# Shaping an antibody against the Nup98-Nup96 peptidase domain

We start with an antibody Fv that lies across a helix and the neighboring strands of its target, the peptidase S59 domain of Dictyostelium discoideum nuclear pore protein Nup98-Nup96.

Our target: RDGYQCVPSIKELSKKTDKELSSVQGFTISRDGCGSIYFPGSTNLVALDLDDIVDIEPREVSVYKDEETKPEIGYGLNRDAVVTLENCWPKNKNGEVVKEDGTILDKYENALKKVSAKSDCGFVSYSRSNGTWVFTVKHF

Our starting design: VH: QVQLQESGPGLVKPSQTLSLTCSFSGFPFRSVLMGVGWIRQPSGKGLEWLAHISVKDAKYYNPSLKSRLTISKDTSKNQVSLKITSVTAADTAVYFCARTSSFEGALDSWGQGTLVTVSS VL: DIQMTQSTSSLSASVGDRVTITCRASQSVGDDLNWYQQKPGKAVKLLIYWDDFLASGVPSRFSGSGSGTDYTLTISSLQQEDFATYFCQQDGPSSSTFGQGTKLEIK

Predicted structure:
Amino acid sequence: RDGYQCVPSIKELSKKTDKELSSVQGFTISRDGCGSIYFPGSTNLVALDLDDIVDIEPREVSVYKDEETKPEIGYGLNRDAVVTLENCWPKNKNGEVVKEDGTILDKYENALKKVSAKSDCGFVSYSRSNGTWVFTVKHF
Amino acid sequence: QVQLQESGPGLVKPSQTLSLTCSFSGFPFRSVLMGVGWIRQPSGKGLEWLAHISVKDAKYYNPSLKSRLTISKDTSKNQVSLKITSVTAADTAVYFCARTSSFEGALDSWGQGTLVTVSS
Amino acid sequence: DIQMTQSTSSLSASVGDRVTITCRASQSVGDDLNWYQQKPGKAVKLLIYWDDFLASGVPSRFSGSGSGTDYTLTISSLQQEDFATYFCQQDGPSSSTFGQGTKLEIK
Repeated sequence: RDGYQCVPSIKELSKKTDKELSSVQGFTISRDGCGSIYFPGSTNLVALDLDDIVDIEPREVSVYKDEETKPEIGYGLNRDAVVTLENCWPKNKNGEVVKEDGTILDKYENALKKVSAKSDCGFVSYSRSNGTWVFTVKHF
Repeated sequence: QVQLQESGPGLVKPSQTLSLTCSFSGFPFRSVLMGVGWIRQPSGKGLEWLAHISVKDAKYYNPSLKSRLTISKDTSKNQVSLKITSVTAADTAVYFCARTSSFEGALDSWGQGTLVTVSS
Repeated sequence: DIQMTQSTSSLSASVGDRVTITCRASQSVGDDLNWYQQKPGKAVKLLIYWDDFLASGVPSRFSGSGSGTDYTLTISSLQQEDFATYFCQQDGPSSSTFGQGTKLEIK
């Protein structure tokens, strides 16, 4: 998986029995420069194809691209999680990225709060020092 | 390029249920923050927001119409649907679907609209 | 419930004019204000979001501003293609309201 990492690592996960994979603690999947998804508590990873289920892109995250393959809420990766997106910056009228603290970032942070509410997500934080946006989901 | 297209029955009799489908392409409807909205416009009138659905199945409805509206999605088909029960002549309108932008929150891409007439 | 009022339903102007279209909210909506352009037979087009940000591909002659409960869309030098109906929208986290629209016509 190019640029993706897990905690526990893929190597550690490959050593686990199905019983151990059914209850992985604190599972985290991330992509360098894009973001991460943290699954608090116990997660059942048995028979999951993580490459097929999880997409982490610049300013986007997707878990289960197809409703037919998405399990019931609470099963697999369709559960509560903490999403972190890196490098979330607005652009000005000229298409230039704006990182300077001020009115544009004030509006941007307020927009992130609104957008998370539209998807029934919980806003946690936005860091103006590095453009990191953290929000919670109840499921995917 | 992003495209949305509405389809519907054209003509519906009073008291029946109106079913509309929004089919879209040029973007995958899978990003957690993305949504689709429905808007209608009676002839010669303004725009009326009807409903919103997100990829995570968060659903919001116009409060004055909520009891008659049901929005749903089928991400495998890139479709969103809207049902309106117990229609009357007041539901005659052009119906639009539009994408809700992931970061700006605005309706940044609209379909061309489909006319639905409620008539005996 | 937030109500959006565009008190002017129709406005006549000539190419080259500076045109201002107004929208009043029943309470301050801050940056939750968008503007849209509608032409007959065409898909509705987003012009302005967050009160004063231009959407992608929108000419710089369009601008937005707001003060208190009053919001305006300004076209600095009207072009032939700008004759259309313009709607404001209050766009909240769980519901939304449009103004009635202002039709901009050739004088």

Numbering runs sequentially along each chain. Antibody residues are labeled heavy or light; the rest are the target's.

Heavy V32, L33 and F103 meet a hydrophobic surface that includes W133, F135 and F140, while light-chain aspartates pair with the helix's K107, K114 and K118. This design is our first reference. Every structure is modeled, so each binding effect is a prediction rather than a measurement.

## 1. Heavy V32Y + heavy F103Q

The valine touches V61 and F140; the phenylalanine sits among R59, C88, Y108, L112 and W133. This design ranks worse. Tyrosine reaches further, but glutamine only hydrogen-bonds to R59 and Y108, and heavy L33 loses V115 and F135. Disturbed packing from either swap may be responsible.

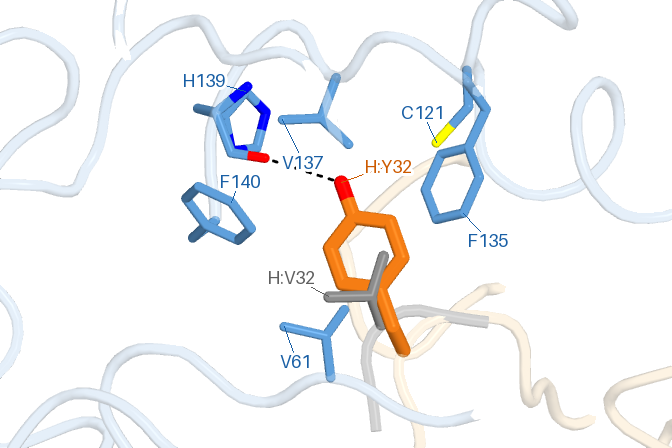
Heavy V32Y, old side chain gray and new orange, with target residues including V61 and F140 in blue. Each close-up shows one of several predicted models, with close polar atoms joined by dashes; the discussion ignores those that don't recur across predictions.

## 2. Heavy S54Q + light P93E

The serine rests against S119, and the proline skims the helix. The calculation disfavors the pair. Glutamine reaches K118 and bonds to S119, but heavy H52 and K56 lose their hydrogen bonds there, perhaps through crowding.

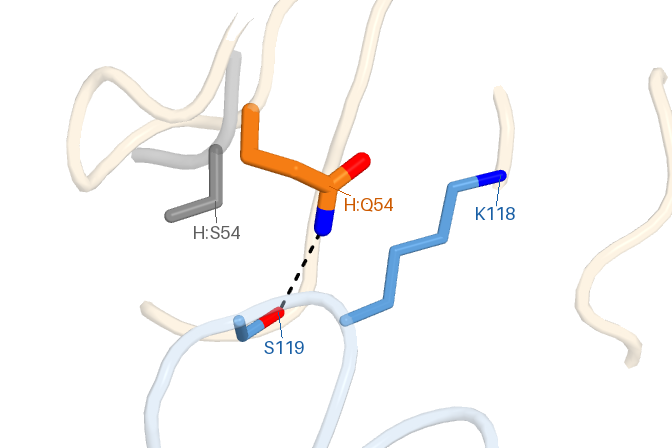
Heavy S54Q beside K118 and S119.

## 3. Heavy R30S + heavy F103G

The arginine forms a salt bridge with D55, and the phenylalanine fills the pocket by W133. We get worse predicted binding. Serine bonds to S62 and glycine's backbone to R59, apparently too little to replace the bridge and packing together.

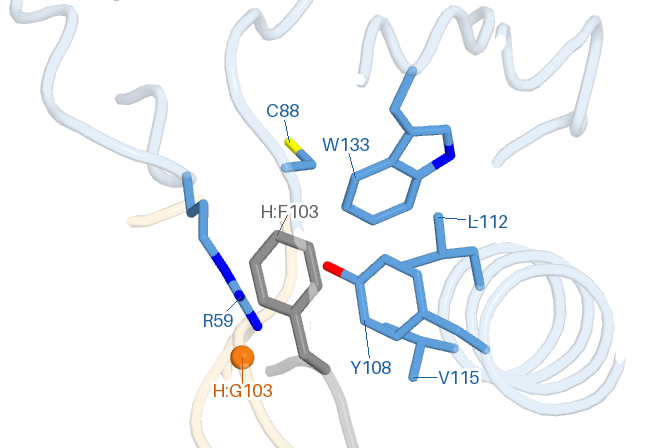
Heavy F103G with R59, Y108 and W133.

## 4. Light D32E

This aspartate pairs with K114. Lengthening it leaves the ranking about level. The bridge disappears while light D31 gains a hydrogen bond to N110, which may compensate.

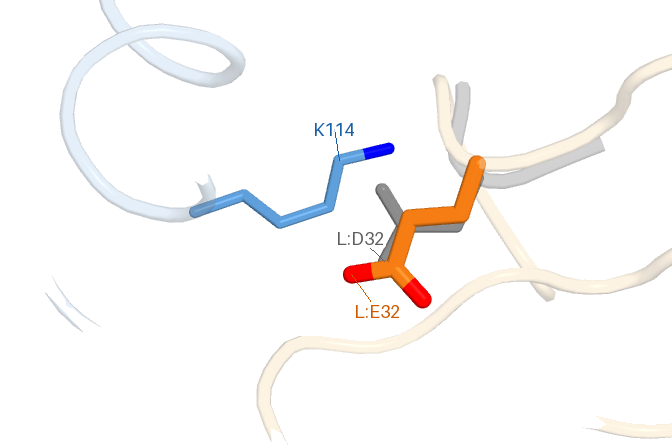
Light D32E beside K114.

## 5. Heavy R30F + heavy G105W

The arginine bridges to D55, and the glycine's backbone bonds to K118. These swaps are disfavored by the calculation. Both interactions go, and tryptophan enters the hydrophobic patch while heavy L33 loses V115 and F135. The ring may compete with existing packing.

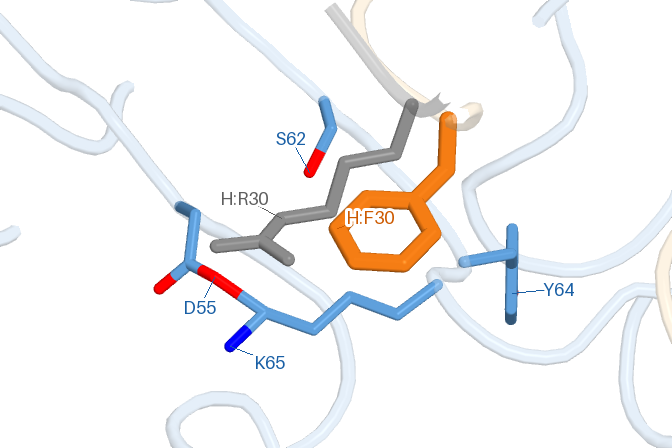
Heavy R30F near D55, S62 and K65.

## 6. Heavy F103P + light F53Y

The heavy phenylalanine occupies the pocket; the light one touches I104 and K107. Predicted binding hardly moves. Proline meets A111 and L112, and tyrosine reaches N92 and K93, possibly offsetting the lost ring.

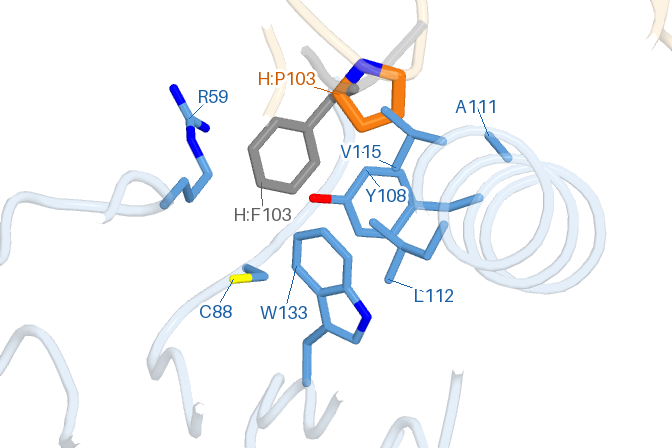
Heavy F103P with Y108, A111 and L112.

## 7. Heavy S31G + light G92D

The serine leans on E60, while the glycine grazes K114 and K118. The design ranks about the same. Neither replacement makes much contact, though new backbone bonds from heavy V32 and L33 to E60 may cover the loss.

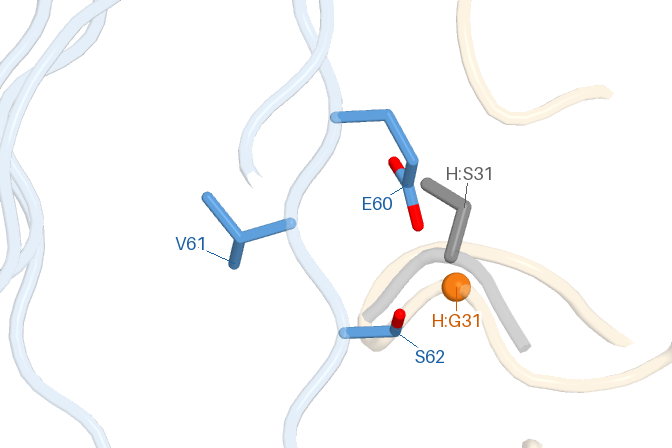
Heavy S31G beside E60, V61 and S62.

## 8. Heavy Y60H

This tyrosine bonds to the A117 backbone and lies against K118. The calculation sees little difference. Histidine stays against K118 and bonds to its backbone and to D120, plausibly an even trade.

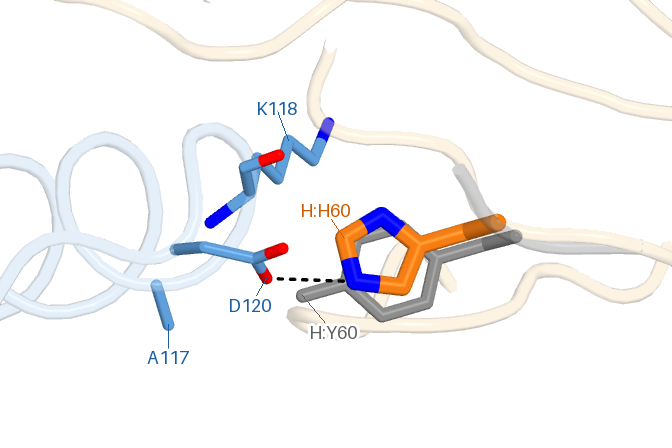
Heavy Y60H with A117, K118 and D120.

## 9. Heavy Y60M + light P93A

Again we have the tyrosine at A117 and K118, now with the proline skimming the helix. The pair is predicted to bind worse. Methionine keeps K118 without the hydrogen bond, and alanine remains peripheral. Losing proline's rigidity could matter, though neither swap is isolated.

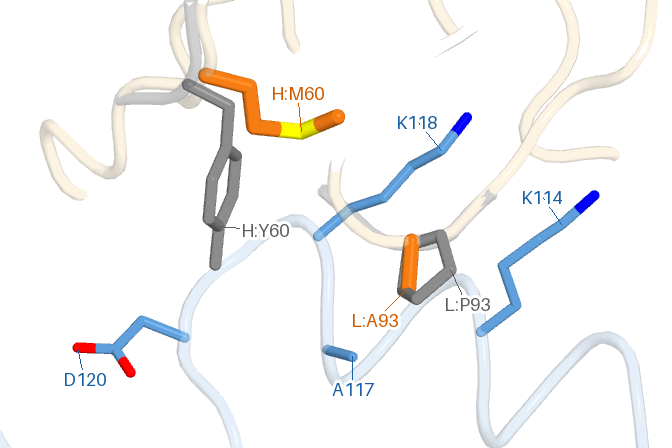
Heavy Y60M + light P93A near K114, A117 and K118.

## 10. Heavy F103D + light G92Y

The phenylalanine fills the pocket, and the glycine brushes the helix lysines. The ranking is essentially unchanged. Tyrosine finds no lasting contact, but aspartate pairs with R59 and bonds to Y108. The pocket's polar rim may offer an alternative grip.

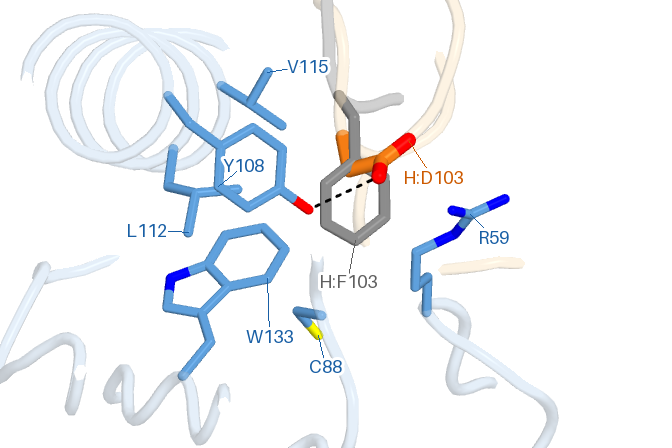
Heavy F103D with R59, Y108 and W133.

## 11. Heavy Y60H + light P93S

We return to the tyrosine on A117 and K118 and the proline grazing both. This design ranks worse. Histidine touches K118 without hydrogen bonds, and serine adds nothing. Since histidine alone is neutral, the proline swap is implicated, perhaps through loop shape.

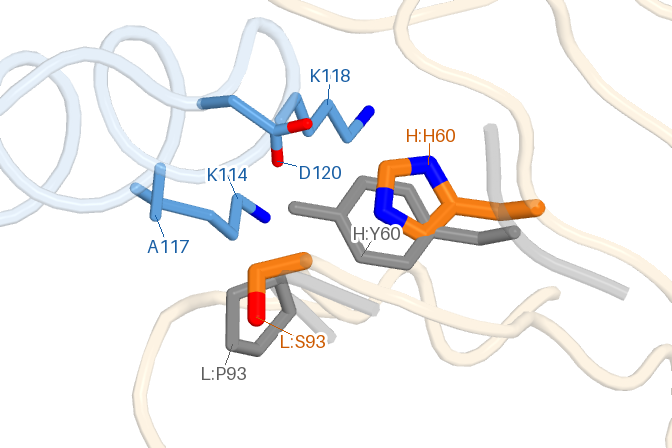
Heavy Y60H + light P93S near A117, K118 and D120.

## 12. Heavy T100K + heavy F103W

The threonine just reaches K118, and the phenylalanine sits in its pocket. Predicted binding is worse. Lysine puts positive charge beside K118, while tryptophan retains only R59. Repulsion and poor fit are both plausible.

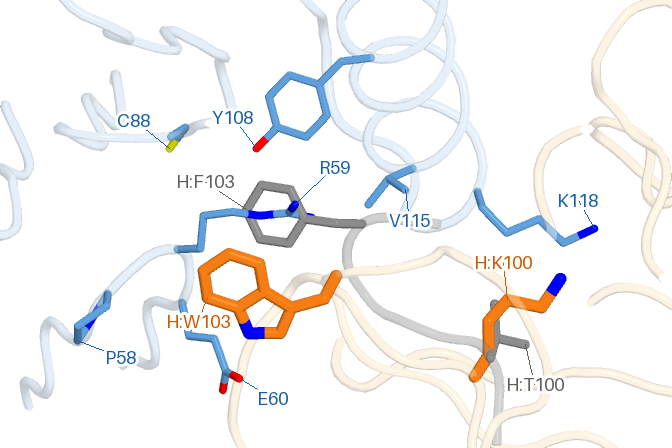
Heavy T100K + heavy F103W with R59, Y108 and K118.

## 13. Heavy V55A

This valine has only glancing contact with K70. The swap ranks slightly better and becomes our reference. Alanine makes no lasting contact, but heavy V32 gains F135 and light W50 gains K107, so any benefit seems indirect.

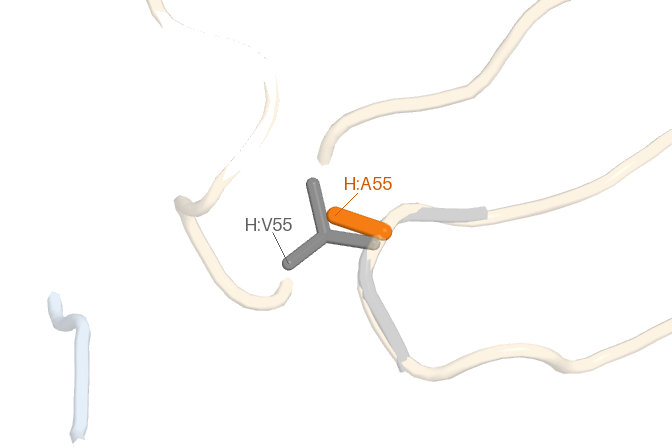
Heavy V55A, with no target residue near enough to draw.

## 14. Heavy Y60I

The tyrosine still holds A117 and K118. With isoleucine, predicted binding stays about level. The hydrogen bond goes and K118 is scarcely reached, suggesting those contacts are dispensable.

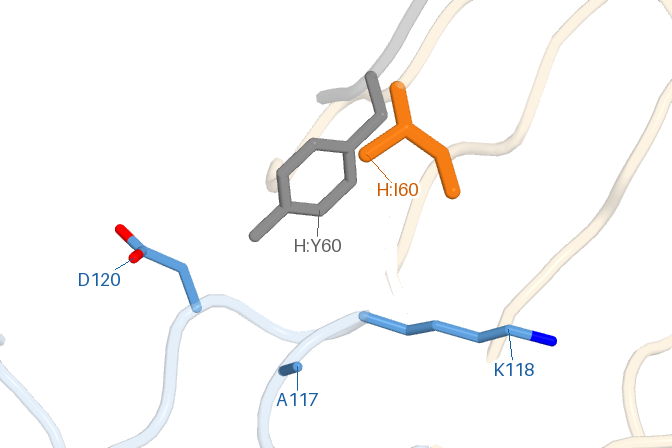
Heavy Y60I with A117, K118 and D120.

## 15. Heavy K56N + heavy G105S

The lysine now touches F140 and the H139 backbone, close to the positive K70; the glycine's backbone bonds to K118. The calculation favors this design, and both swaps join the reference. Asparagine bonds to the S119 backbone and keeps F140, while serine bonds to K118. Less repulsion and well-placed hydrogen bonds may both contribute.

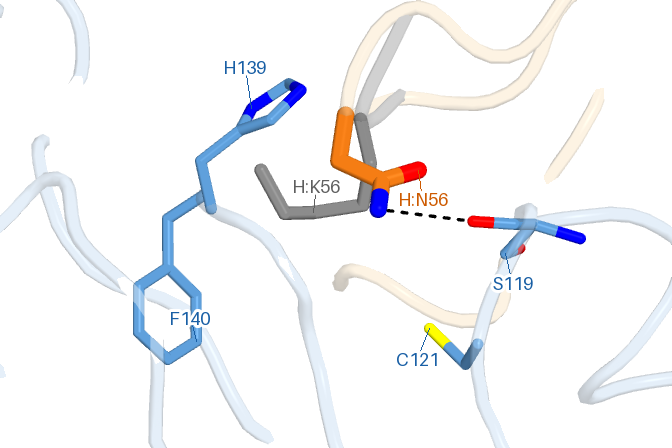
Heavy K56N with S119, H139 and F140.

## 16. Heavy S31G + heavy A106V

The serine now only skims E60, V61 and S62, and the alanine has no stable target contact. The pair ranks slightly better and is carried forward. Neither replacement engages further; heavy V32 gains V137 and F140 but loses F135 and its bond to V61. These contacts don't clearly explain the gain.

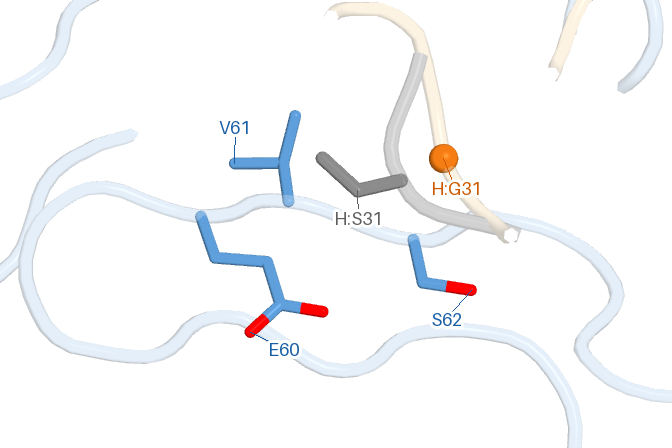
Heavy S31G near E60, V61 and S62.

## 17. Heavy R30T + light D31F

The arginine now pairs with E60, the aspartate with K107. The design ranks alongside the reference, which stays. Both bridges go, but phenylalanine lies along D106, K107 and N110, and light D51 picks up K107, probably cushioning the loss.

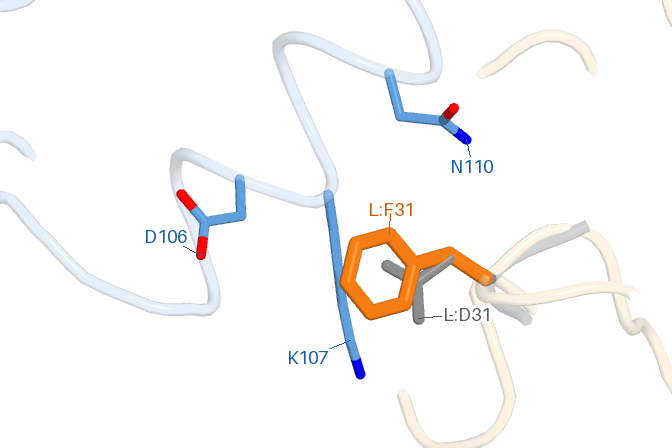
Light D31F with D106, K107 and N110.

## 18. Heavy S101G

This serine lightly brushes V115. The swap is predicted to bind worse. Glycine makes no stable contact, and heavy L33 loses F135 amid other shifts. The contacts give no clear cause, though a floppier loop is possible.

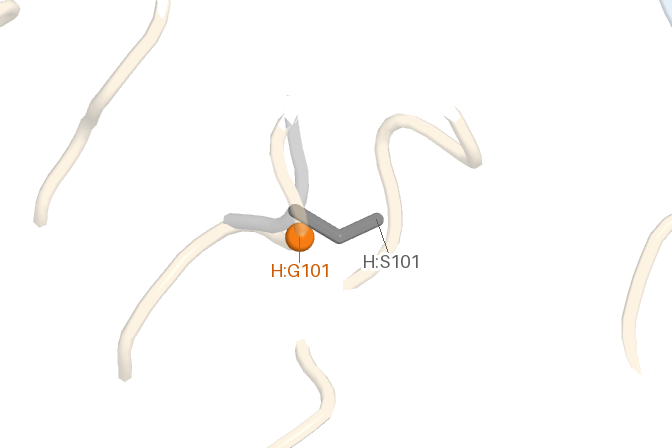
Heavy S101G, with no target residue near enough to draw.

## What this target wants

Our best is design 16, carrying heavy S31G + V55A + K56N + G105S + A106V. It ranks far better than the start, with a confidently predicted interface.

Its sequence: VH: QVQLQESGPGLVKPSQTLSLTCSFSGFPFRGVLMGVGWIRQPSGKGLEWLAHISANDAKYYNPSLKSRLTISKDTSKNQVSLKITSVTAADTAVYFCARTSSFESVLDSWGQGTLVTVSS VL: DIQMTQSTSSLSASVGDRVTITCRASQSVGDDLNWYQQKPGKAVKLLIYWDDFLASGVPSRFSGSGSGTDYTLTISSLQQEDFATYFCQQDGPSSSTFGQGTKLEIK

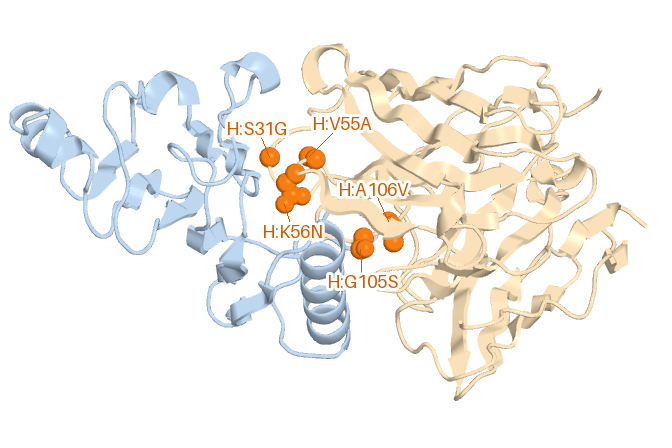
The final complex, target pale blue and antibody pale orange, with changed side chains as orange spheres.

So, the predictions favor a hydrophobic center with acidic residues alongside. Heavy V32 covers V137 and F140, heavy L33 covers V115, W133 and F135, and heavy F103 fills the pocket by Y108 and L112. Light W50 lies along the helix, whose lysines meet light D31, D32, D52 and D91, although individual bridges appear replaceable.

Around that center, they favor compact side chains: alanine at heavy 55, and asparagine at heavy 56 together with serine at heavy 105, hydrogen-bonding to S119 and K118. Glycine at heavy 31 with valine at heavy 106 adds a little. Heavy 60 is tolerant. Heavy 103 accepts proline or aspartate in paired swaps, but no design replacing its phenylalanine ranks better.

Finally, the predictions argue for keeping light P93 and heavy S101, despite their scant contact. More tentatively, because these swaps come in pairs, they warn against added bulk at heavy 32, 54 and 105, and against positive charge beside the target's lysines.